Editing a nanobody against a biotin-binding subunit

The target is the biotin-binding subunit of a carboxyl transferase from Fervidicoccus fontis, or possibly one domain of it: MVVVTSKVPGKIVDILVKDGDEVKKNQVLLKIESMKMIIETRSPKDGKVEKIFVSKGDFVQKDKPLLEIS

The starting nanobody, numbered sequentially like the target, is: QVQLQESGGGLVQAGESLRLSCAASGGTSSIGAMGWFRQAPGKEREFVASIEWDDGTVYAMDFVKGRFTISRDNSKNTLYLQMNSLKPEDTAVYYCAAARRESILLYFKDVDYWGQGTQVTVSS

Folding the sequences together gives this model.
Amino acid sequence: MVVVTSKVPGKIVDILVKDGDEVKKNQVLLKIESMKMIIETRSPKDGKVEKIFVSKGDFVQKDKPLLEIS
Amino acid sequence: QVQLQESGGGLVQAGESLRLSCAASGGTSSIGAMGWFRQAPGKEREFVASIEWDDGTVYAMDFVKGRFTISRDNSKNTLYLQMNSLKPEDTAVYYCAAARRESILLYFKDVDYWGQGTQVTVSS
Repeated sequence: MVVVTSKVPGKIVDILVKDGDEVKKNQVLLKIESMKMIIETRSPKDGKVEKIFVSKGDFVQKDKPLLEIS
Repeated sequence: QVQLQESGGGLVQAGESLRLSCAASGGTSSIGAMGWFRQAPGKEREFVASIEWDDGTVYAMDFVKGRFTISRDNSKNTLYLQMNSLKPEDTAVYYCAAARRESILLYFKDVDYWGQGTQVTVSS
């Protein structure tokens, strides 16, 4: 069970997975816009999306939990 | 020490695609991130995109959003930049860059190793 956190403060601009999805290591899970950059947040391992803690449009701070992979 | 070798640049027409490659050799275990910068004539070298080597987090400037894709081949220590829908304003020398593990590669000051650069010229 791994909680994926944000590396930067920013706005969630895209969520590419949903609860229950199977994911592979390095699969893009969501995108954050920060200071003219787009940050692609990727899965740290093969697994299943257990819970998504954020929605498109949310502003997140650094280290905010984004989703959980089992 | 770490050496970076770019390839894949050239002259293309607007709307065409190019794929740049950067092979890393020597001391590559110290690399924490790799990325691309570019320098257009008369301008400062600017950040384009980077990828963290361990977890694959990508940072990309929004001016290339949807057109450029950064990727890597871990088995060959090779970084790629796929450039689609090229515009004359993309004309620049493109530099491969690498940072040691304690740095996130986002700014010129973060770069520990530079390649020699490869010219990309997009004619209209």

All structures and reported effects come from computer predictions of the interface, not from measurements.

What does Y59D do to the binder's predicted affinity for the target? It lowers it. The edit swaps an aromatic ring in the binder's CDR2 loop for a small, charged side chain. Neither the mutant nor the starting design settles reliably on the target, so contacts cannot explain the drop. The starting design remains the current lead.

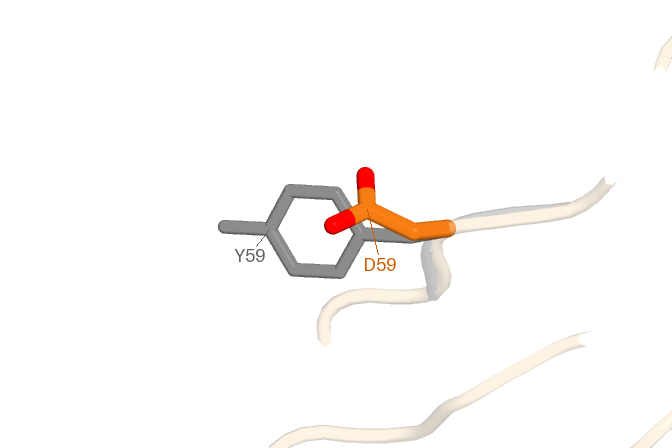
Y59D, with the old binder laid onto the new pose and no target residue near enough to draw; close-ups show old side chains in gray, new ones in orange and target residues in blue. Each close-up shows one of several predicted models, with close polar atoms joined by dashes; the discussion ignores those that don't recur across predictions.

Does Y59F strengthen or weaken the modelled complex? It strengthens it. Removing only the tyrosine's hydroxyl gives a well-defined pose, with the binder's Phe59 resting against the target's Lys7 and Ile39. Isoleucine and the carbon stem of lysine offer a greasy surface, which probably suits a wholly nonpolar ring. This mutant becomes the current lead.

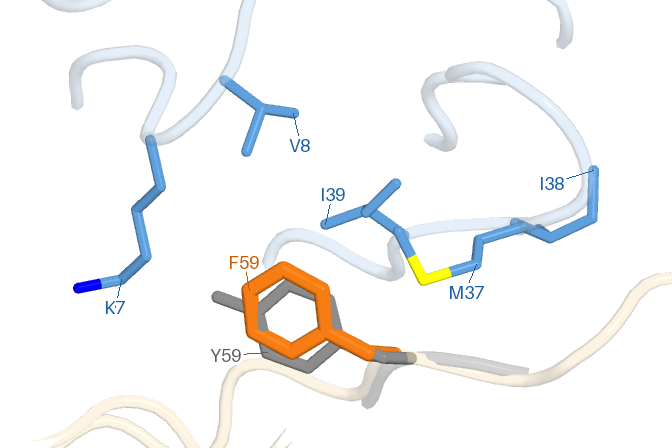
Y59F beside target residues Lys7, Val8, Met37, Ile38 and Ile39.

In the computational model, does F59Y/E102D/V111A tighten or loosen the complex? It loosens it greatly, and the binder's placement becomes uncertain. Its CDR3 residues Glu102 and Val111 have no consistent target contact in the current lead. Restoring the hydroxyl at 59 is therefore the likeliest cause, although the other edits may contribute.

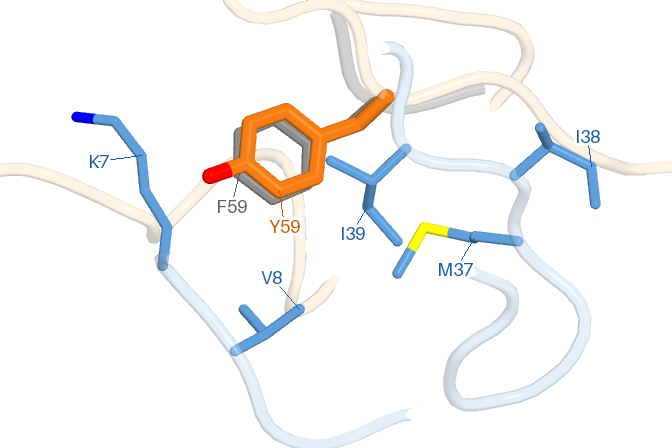
The F59Y edit near target residues Lys7, Met37 and Ile39.

Does G56K improve predicted binding? No, it makes binding much worse, and no reliable pose remains. The binder's Gly56, in CDR2, only grazes the target's Asn26, Glu40 and Arg42. A long, positive lysine may be crowded here, or repelled by that arginine.

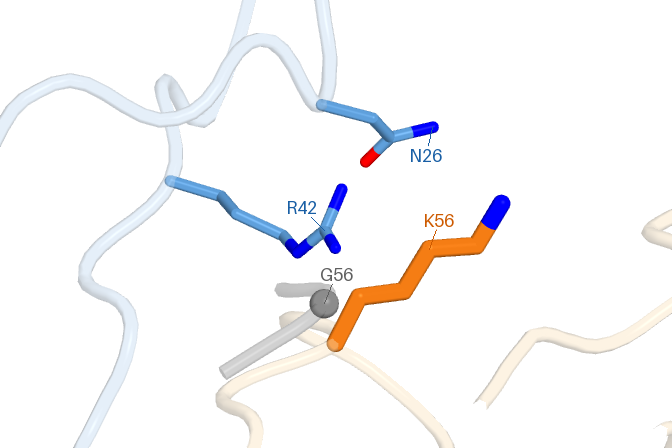
G56K beside the target's Asn26 and Arg42.

Would you keep the V58H mutant or drop it? Drop it; predicted binding suffers badly. The binder's Val58 makes a backbone-to-backbone hydrogen bond with the target's Glu40 and lies against Glu40 and Arg42, which belong to a strand. Valine branches close to the backbone and favors strand geometry. Histidine's bulkier ring may disturb that pairing, though the mutant's pose is too uncertain to tell.

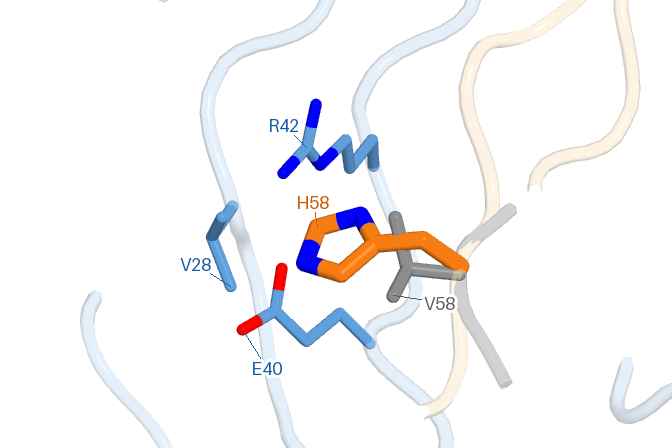
V58H laid onto the earlier pose, near target residues Val28, Glu40 and Arg42.

What does L106M do to predicted affinity? Nothing meaningful; it holds steady. In the binder's CDR3, leucine and methionine both nestle against the target's Met37. They are nonpolar and similar in size, so this contact seems to accept either shape. The current lead keeps Leu106.

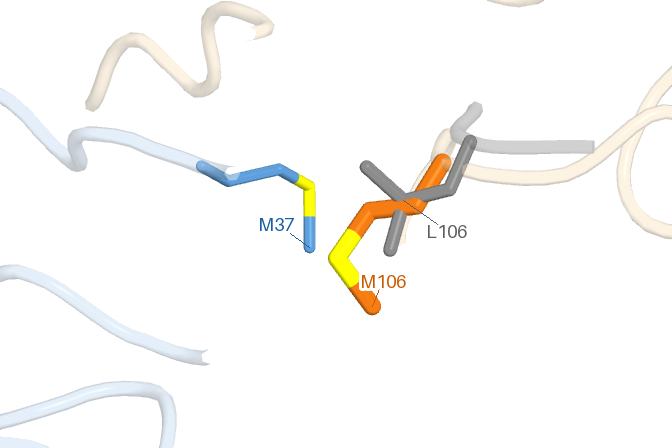
L106M next to the target's Met37.

Does E52P/D55R/T57S strengthen or weaken the modelled complex? It weakens it sharply, leaving no dependable pose. All three CDR2 positions meet the target's Lys7 in the current lead: Glu52 and Asp55 form salt bridges with it, and Glu52 and Thr57 press against it. Removing both acids and adding an arginine probably makes the loop unwelcoming to lysine, while proline may also distort the backbone.

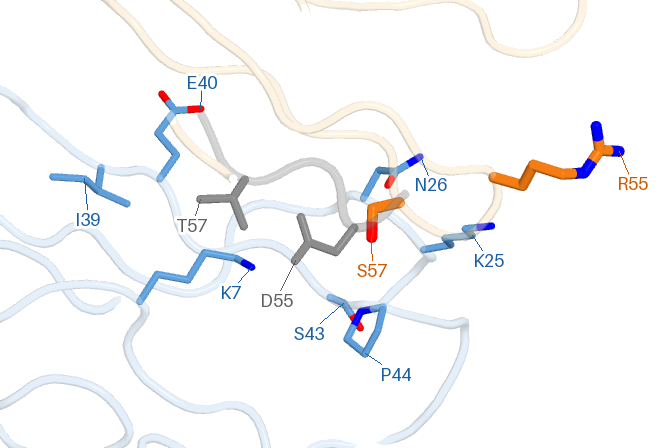
D55R and T57S laid onto the earlier pose, with target residues including Lys7, Asn26 and Glu40.

In the model, does T57I/V58I/F59W tighten or loosen the complex? It loosens it, and the pose becomes unclear. These neighboring binder residues cover the target's Lys7, Ile39, Glu40 and Arg42 in the current lead. Each replacement is larger, so crowding is plausible, but no single edit can be blamed.

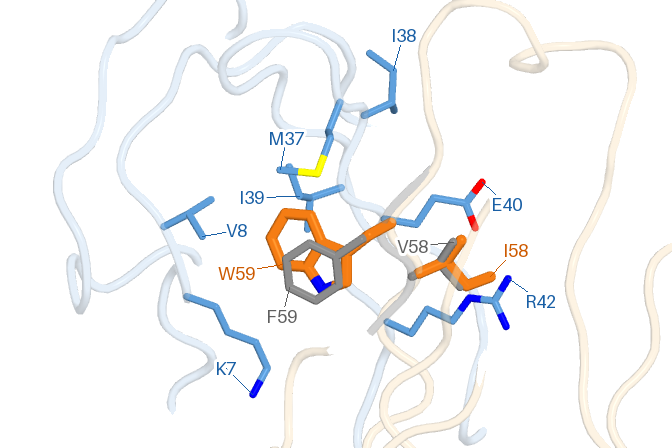
F59W and V58I laid onto the earlier pose, near target residues Lys7, Ile39, Glu40 and Arg42.

Does F59Y/I104P/L106G improve predicted binding? No, it makes binding far worse, with no settled placement. The hydroxyl returns at binder position 59, and glycine removes the side chain that covers the target's Met37. The binder's Ile104 has no regular contact to lose, though proline could reshape CDR3. Any of these might contribute.

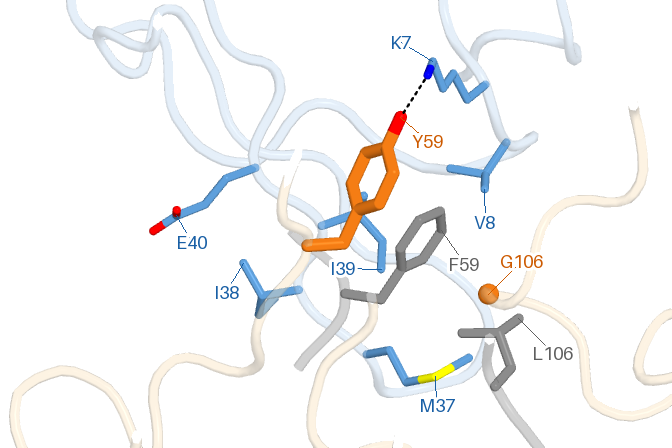
F59Y and L106G among target residues including Lys7, Met37 and Ile39.

Would you keep the V58Y mutant or drop it? Drop it; predicted binding falls steeply and the pose becomes unreliable. As with histidine, a ring replaces the binder's compact valine beside the target's Glu40 and Arg42. Together, these two single edits suggest little room for bulk where the backbones pair.

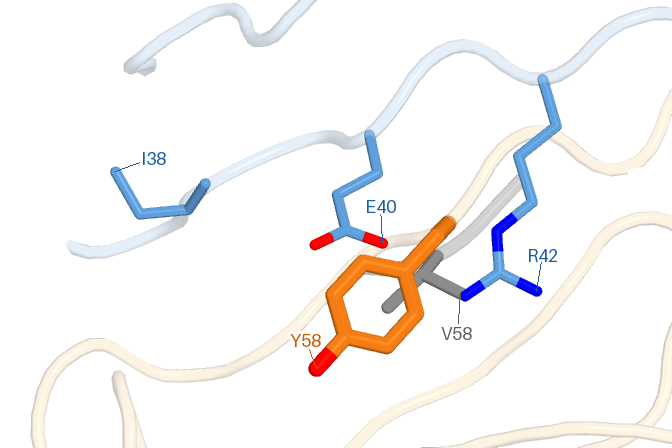
V58Y beside target residues Ile38, Glu40 and Arg42.

What does D55T/V58M/F59N do to predicted affinity? It lowers it, and the model cannot place the binder with confidence. The edits remove an acid that pairs with the target's Lys7, lengthen the side chain beside Glu40, and replace the ring on Ile39 with a small polar amide. Their separate costs are unknown.

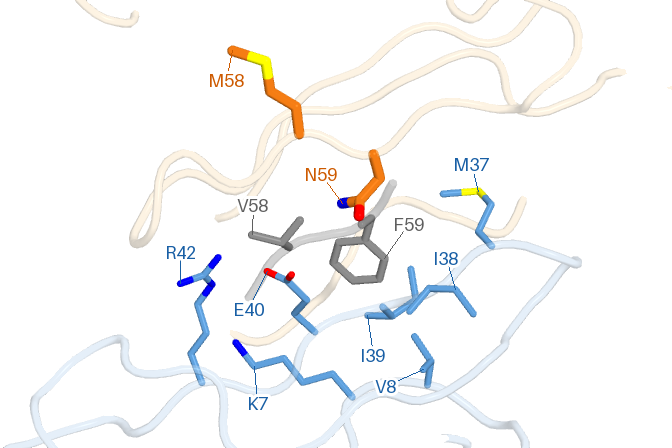
F59N and V58M near target residues Lys7, Ile39, Glu40 and Arg42.

Does I51Y/G56K/V58E strengthen or weaken the modelled complex? It weakens it severely, and no clear pose emerges. G56K is already costly alone. In addition, a glutamate at binder position 58 could repel the target's Glu40, and tyrosine adds bulk at the binder's Ile51, a CDR2 residue that just brushes the target's Arg42.

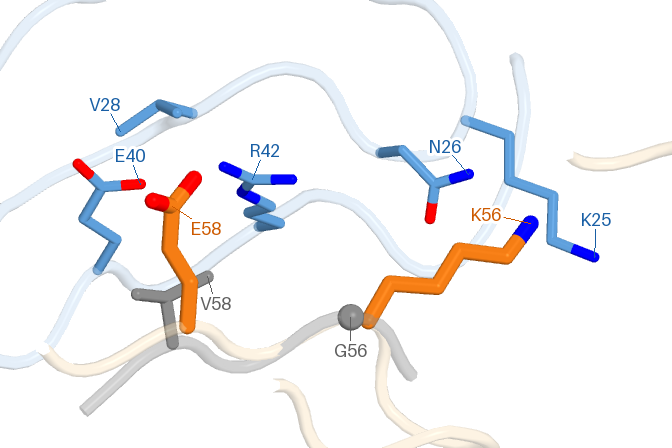
V58E and G56K laid onto the earlier pose, near target residues Asn26, Glu40 and Arg42.

In the model, does E52G/D55E/V58R tighten or loosen the complex? It loosens it considerably, leaving the pose in doubt. Of the binder's acids that pair with the target's Lys7, one is removed and the other lengthened. Arginine at 58 also brings a long, positive side chain toward the target's Arg42. Poorer charge matching and crowding are both possible reasons.

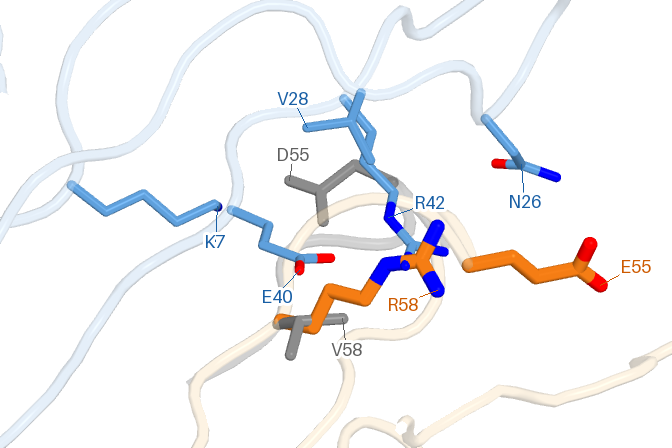
V58R and D55E laid onto the earlier pose, near target residues Lys7, Glu40 and Arg42.

Does F59L improve predicted binding? No, it makes binding much worse, and the defined pose is lost. Leucine is nonpolar too, so greasiness alone seems insufficient at this binder position. Phenylalanine's broad, flat ring probably spans the target's Lys7 and Ile39 in a way that leucine cannot.

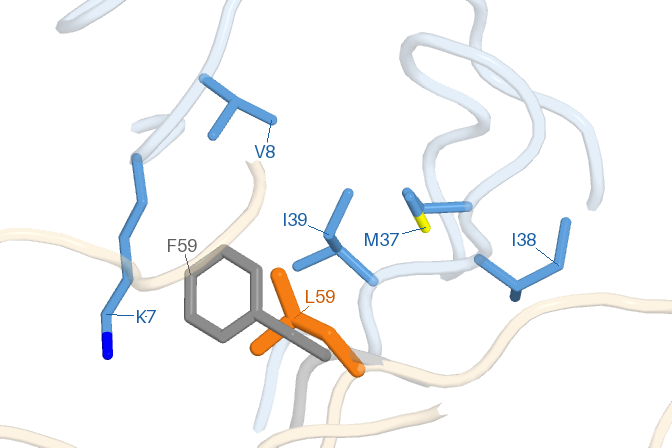
F59L beside target residues Lys7, Val8, Met37, Ile38 and Ile39.

Would you keep the G56V/V58T/L106I mutant or drop it? Keep it; predicted binding improves greatly, making it the current lead. Where glycine made only glancing contact, the binder's Val56 forms a backbone-to-backbone hydrogen bond with the target's Arg42 and leans on Pro44. Thr58 preserves the backbone bond to Glu40 and the contact with Arg42, while Ile106 still covers Met37. Valine and threonine both favor strands, so longer backbone pairing is a plausible explanation, though no edit is isolated.

Other contacts shift too. The binder's framework residue Phe47 now reaches the target's Met37, and its Trp53 meets the target's Lys7. That lysine trades its salt bridges with the binder's Glu52 and Asp55 for one with Asp54.

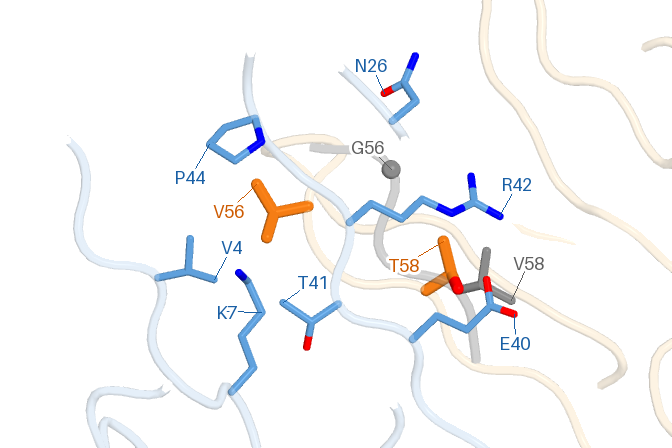
V58T and G56V with target residues including Glu40, Thr41, Arg42 and Pro44.

What does I51D do to predicted affinity? It lowers it sharply. The binder's Ile51 only skims the target's Arg42, and aspartate gains no lasting contact despite its opposite charge. Meanwhile, the target's Lys7 loses the binder's Glu52, Trp53 and Asp54 and pairs with Asp55 instead. The isoleucine may support the shape of CDR2 from within, a role that a charged residue would fill poorly.

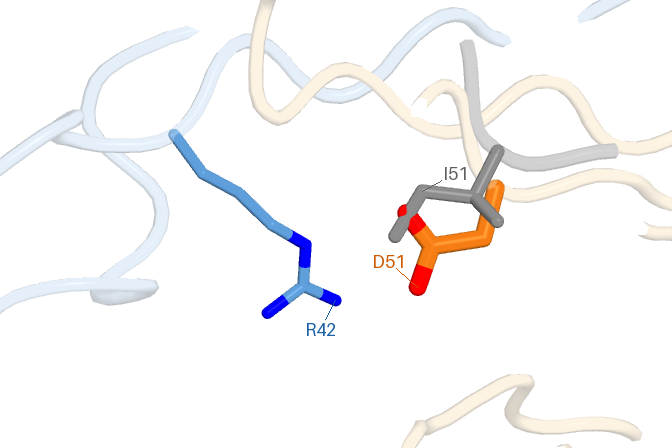
I51D near the target's Arg42.

Does E52D/W53F/Y107G strengthen or weaken the modelled complex? It strengthens it, and this mutant becomes the current lead. The binder's Glu52 merely lies against the target's Lys7, whereas the shorter Asp52 forms a salt bridge with it. Phe53 touches that lysine more lightly than tryptophan does, and Thr57 loses a hydrogen bond to it. In CDR3, Gly107 gives up tyrosine's faint contact with the target's Met35. The added salt bridge may outweigh these losses, but the edits are not tested separately.

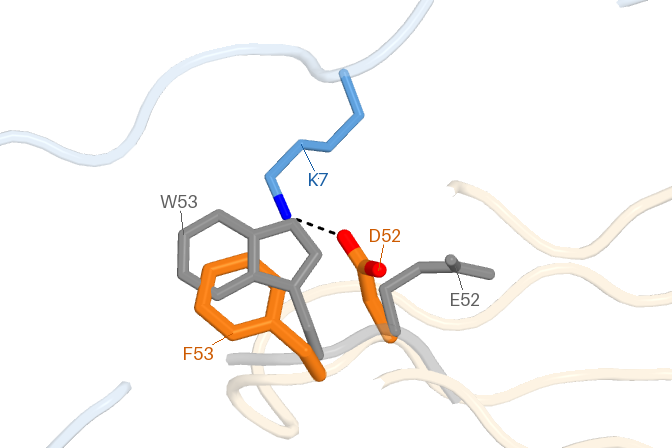
E52D and W53F around the target's Lys7.

In the model, does T58V/F59Y/I106F tighten or loosen the complex? It loosens it greatly. The binder's Val58 keeps the backbone bond to the target's Glu40 but loses the additional hydrogen bond that Thr58 makes to it in the current lead. Phe59 touches the target's Val8, Met37 and Ile39, while Tyr59 retains only Ile39. Phe106 reaches the target's Met35 as well as Met37.

Elsewhere, the target's Lys7 again turns to the binder's Asp55, abandoning Asp52 and Asp54, and the binder's Val56 loses its backbone bond to Arg42. The cost probably reflects this wider rearrangement, whichever edit triggers it.

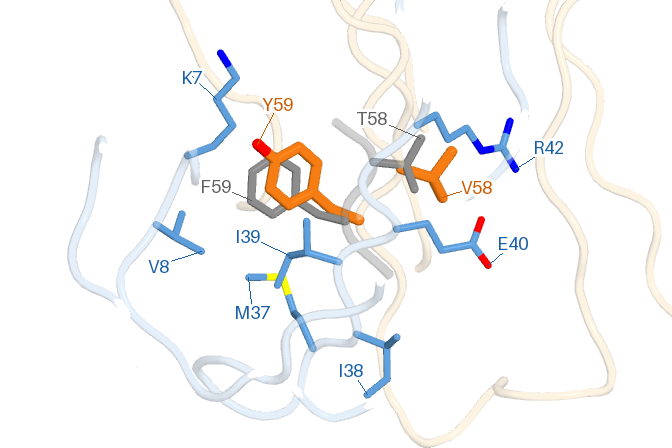
F59Y and T58V near target residues Val8, Met37, Ile39 and Glu40.

Does D54N/F59Y/I104Y improve predicted binding? No, it makes binding far worse, and the pose is no longer trustworthy. Asparagine removes the charge behind the binder's Asp54 salt bridge to the target's Lys7, and tyrosine again replaces the ring on Val8, Met37 and Ile39. The binder's Ile104, which only grazes Lys7 and Val8, also grows. The first two edits are the likelier causes.

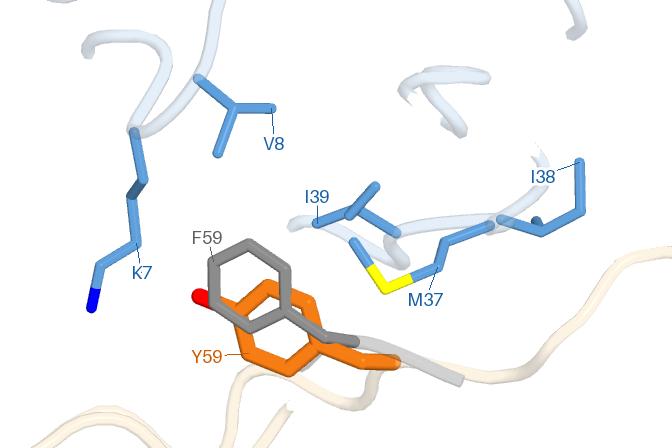
The F59Y edit beside target residues Lys7, Val8, Met37 and Ile39.

The best design overall carries E52D/W53F/G56V/V58T/Y59F/L106I/Y107G. It is predicted to bind far better than the start, with a confidently modelled interface, and its sequence is: QVQLQESGGGLVQAGESLRLSCAASGGTSSIGAMGWFRQAPGKEREFVASIDFDDVTTFAMDFVKGRFTISRDNSKNTLYLQMNSLKPEDTAVYYCAAARRESILIGFKDVDYWGQGTQVTVSS

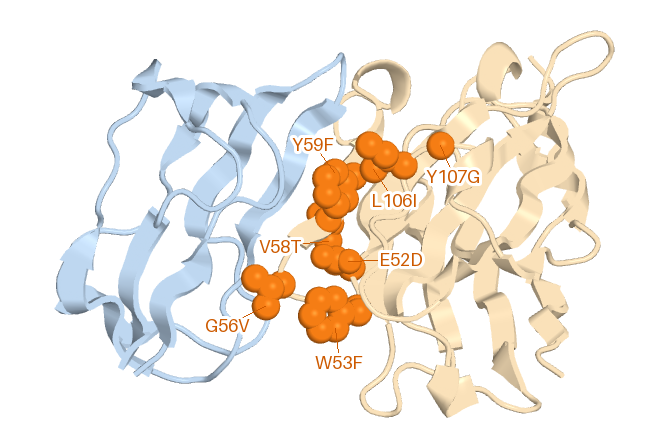
The whole final complex, with the target in pale blue, the binder in pale orange and side chains that differ from the start as orange spheres.

The predictions favor a binder that runs its backbone along the target from Lys36 to Arg42. The binder's Val56, Thr58, Ala60 and Asp62 make backbone bonds to the target's Arg42, Glu40, Ile38 and Lys36 respectively, and framework residue Ile70 adds a backbone hydrogen bond to Arg42. Compact, branched side chains appear to suit binder positions 56 and 58, with valine reaching the target's Pro44 and threonine offering a hydroxyl to Glu40.

On the target's nonpolar patch of Val8, Met37 and Ile39, the predictions favor phenylalanine at binder position 59. The binder's Phe47, Met61 and a medium-sized nonpolar residue at 106 also cover Met37. For the target's Lys7, they favor aspartates at binder positions 52 and 54, with Thr57 alongside.

Single edits argue against lysine at binder position 56, rings at 58, aspartate at 51, and tyrosine, leucine or aspartate at 59. Stripping the acids that face the target's Lys7 also looks unfavorable in the models, although that evidence comes only from combined edits.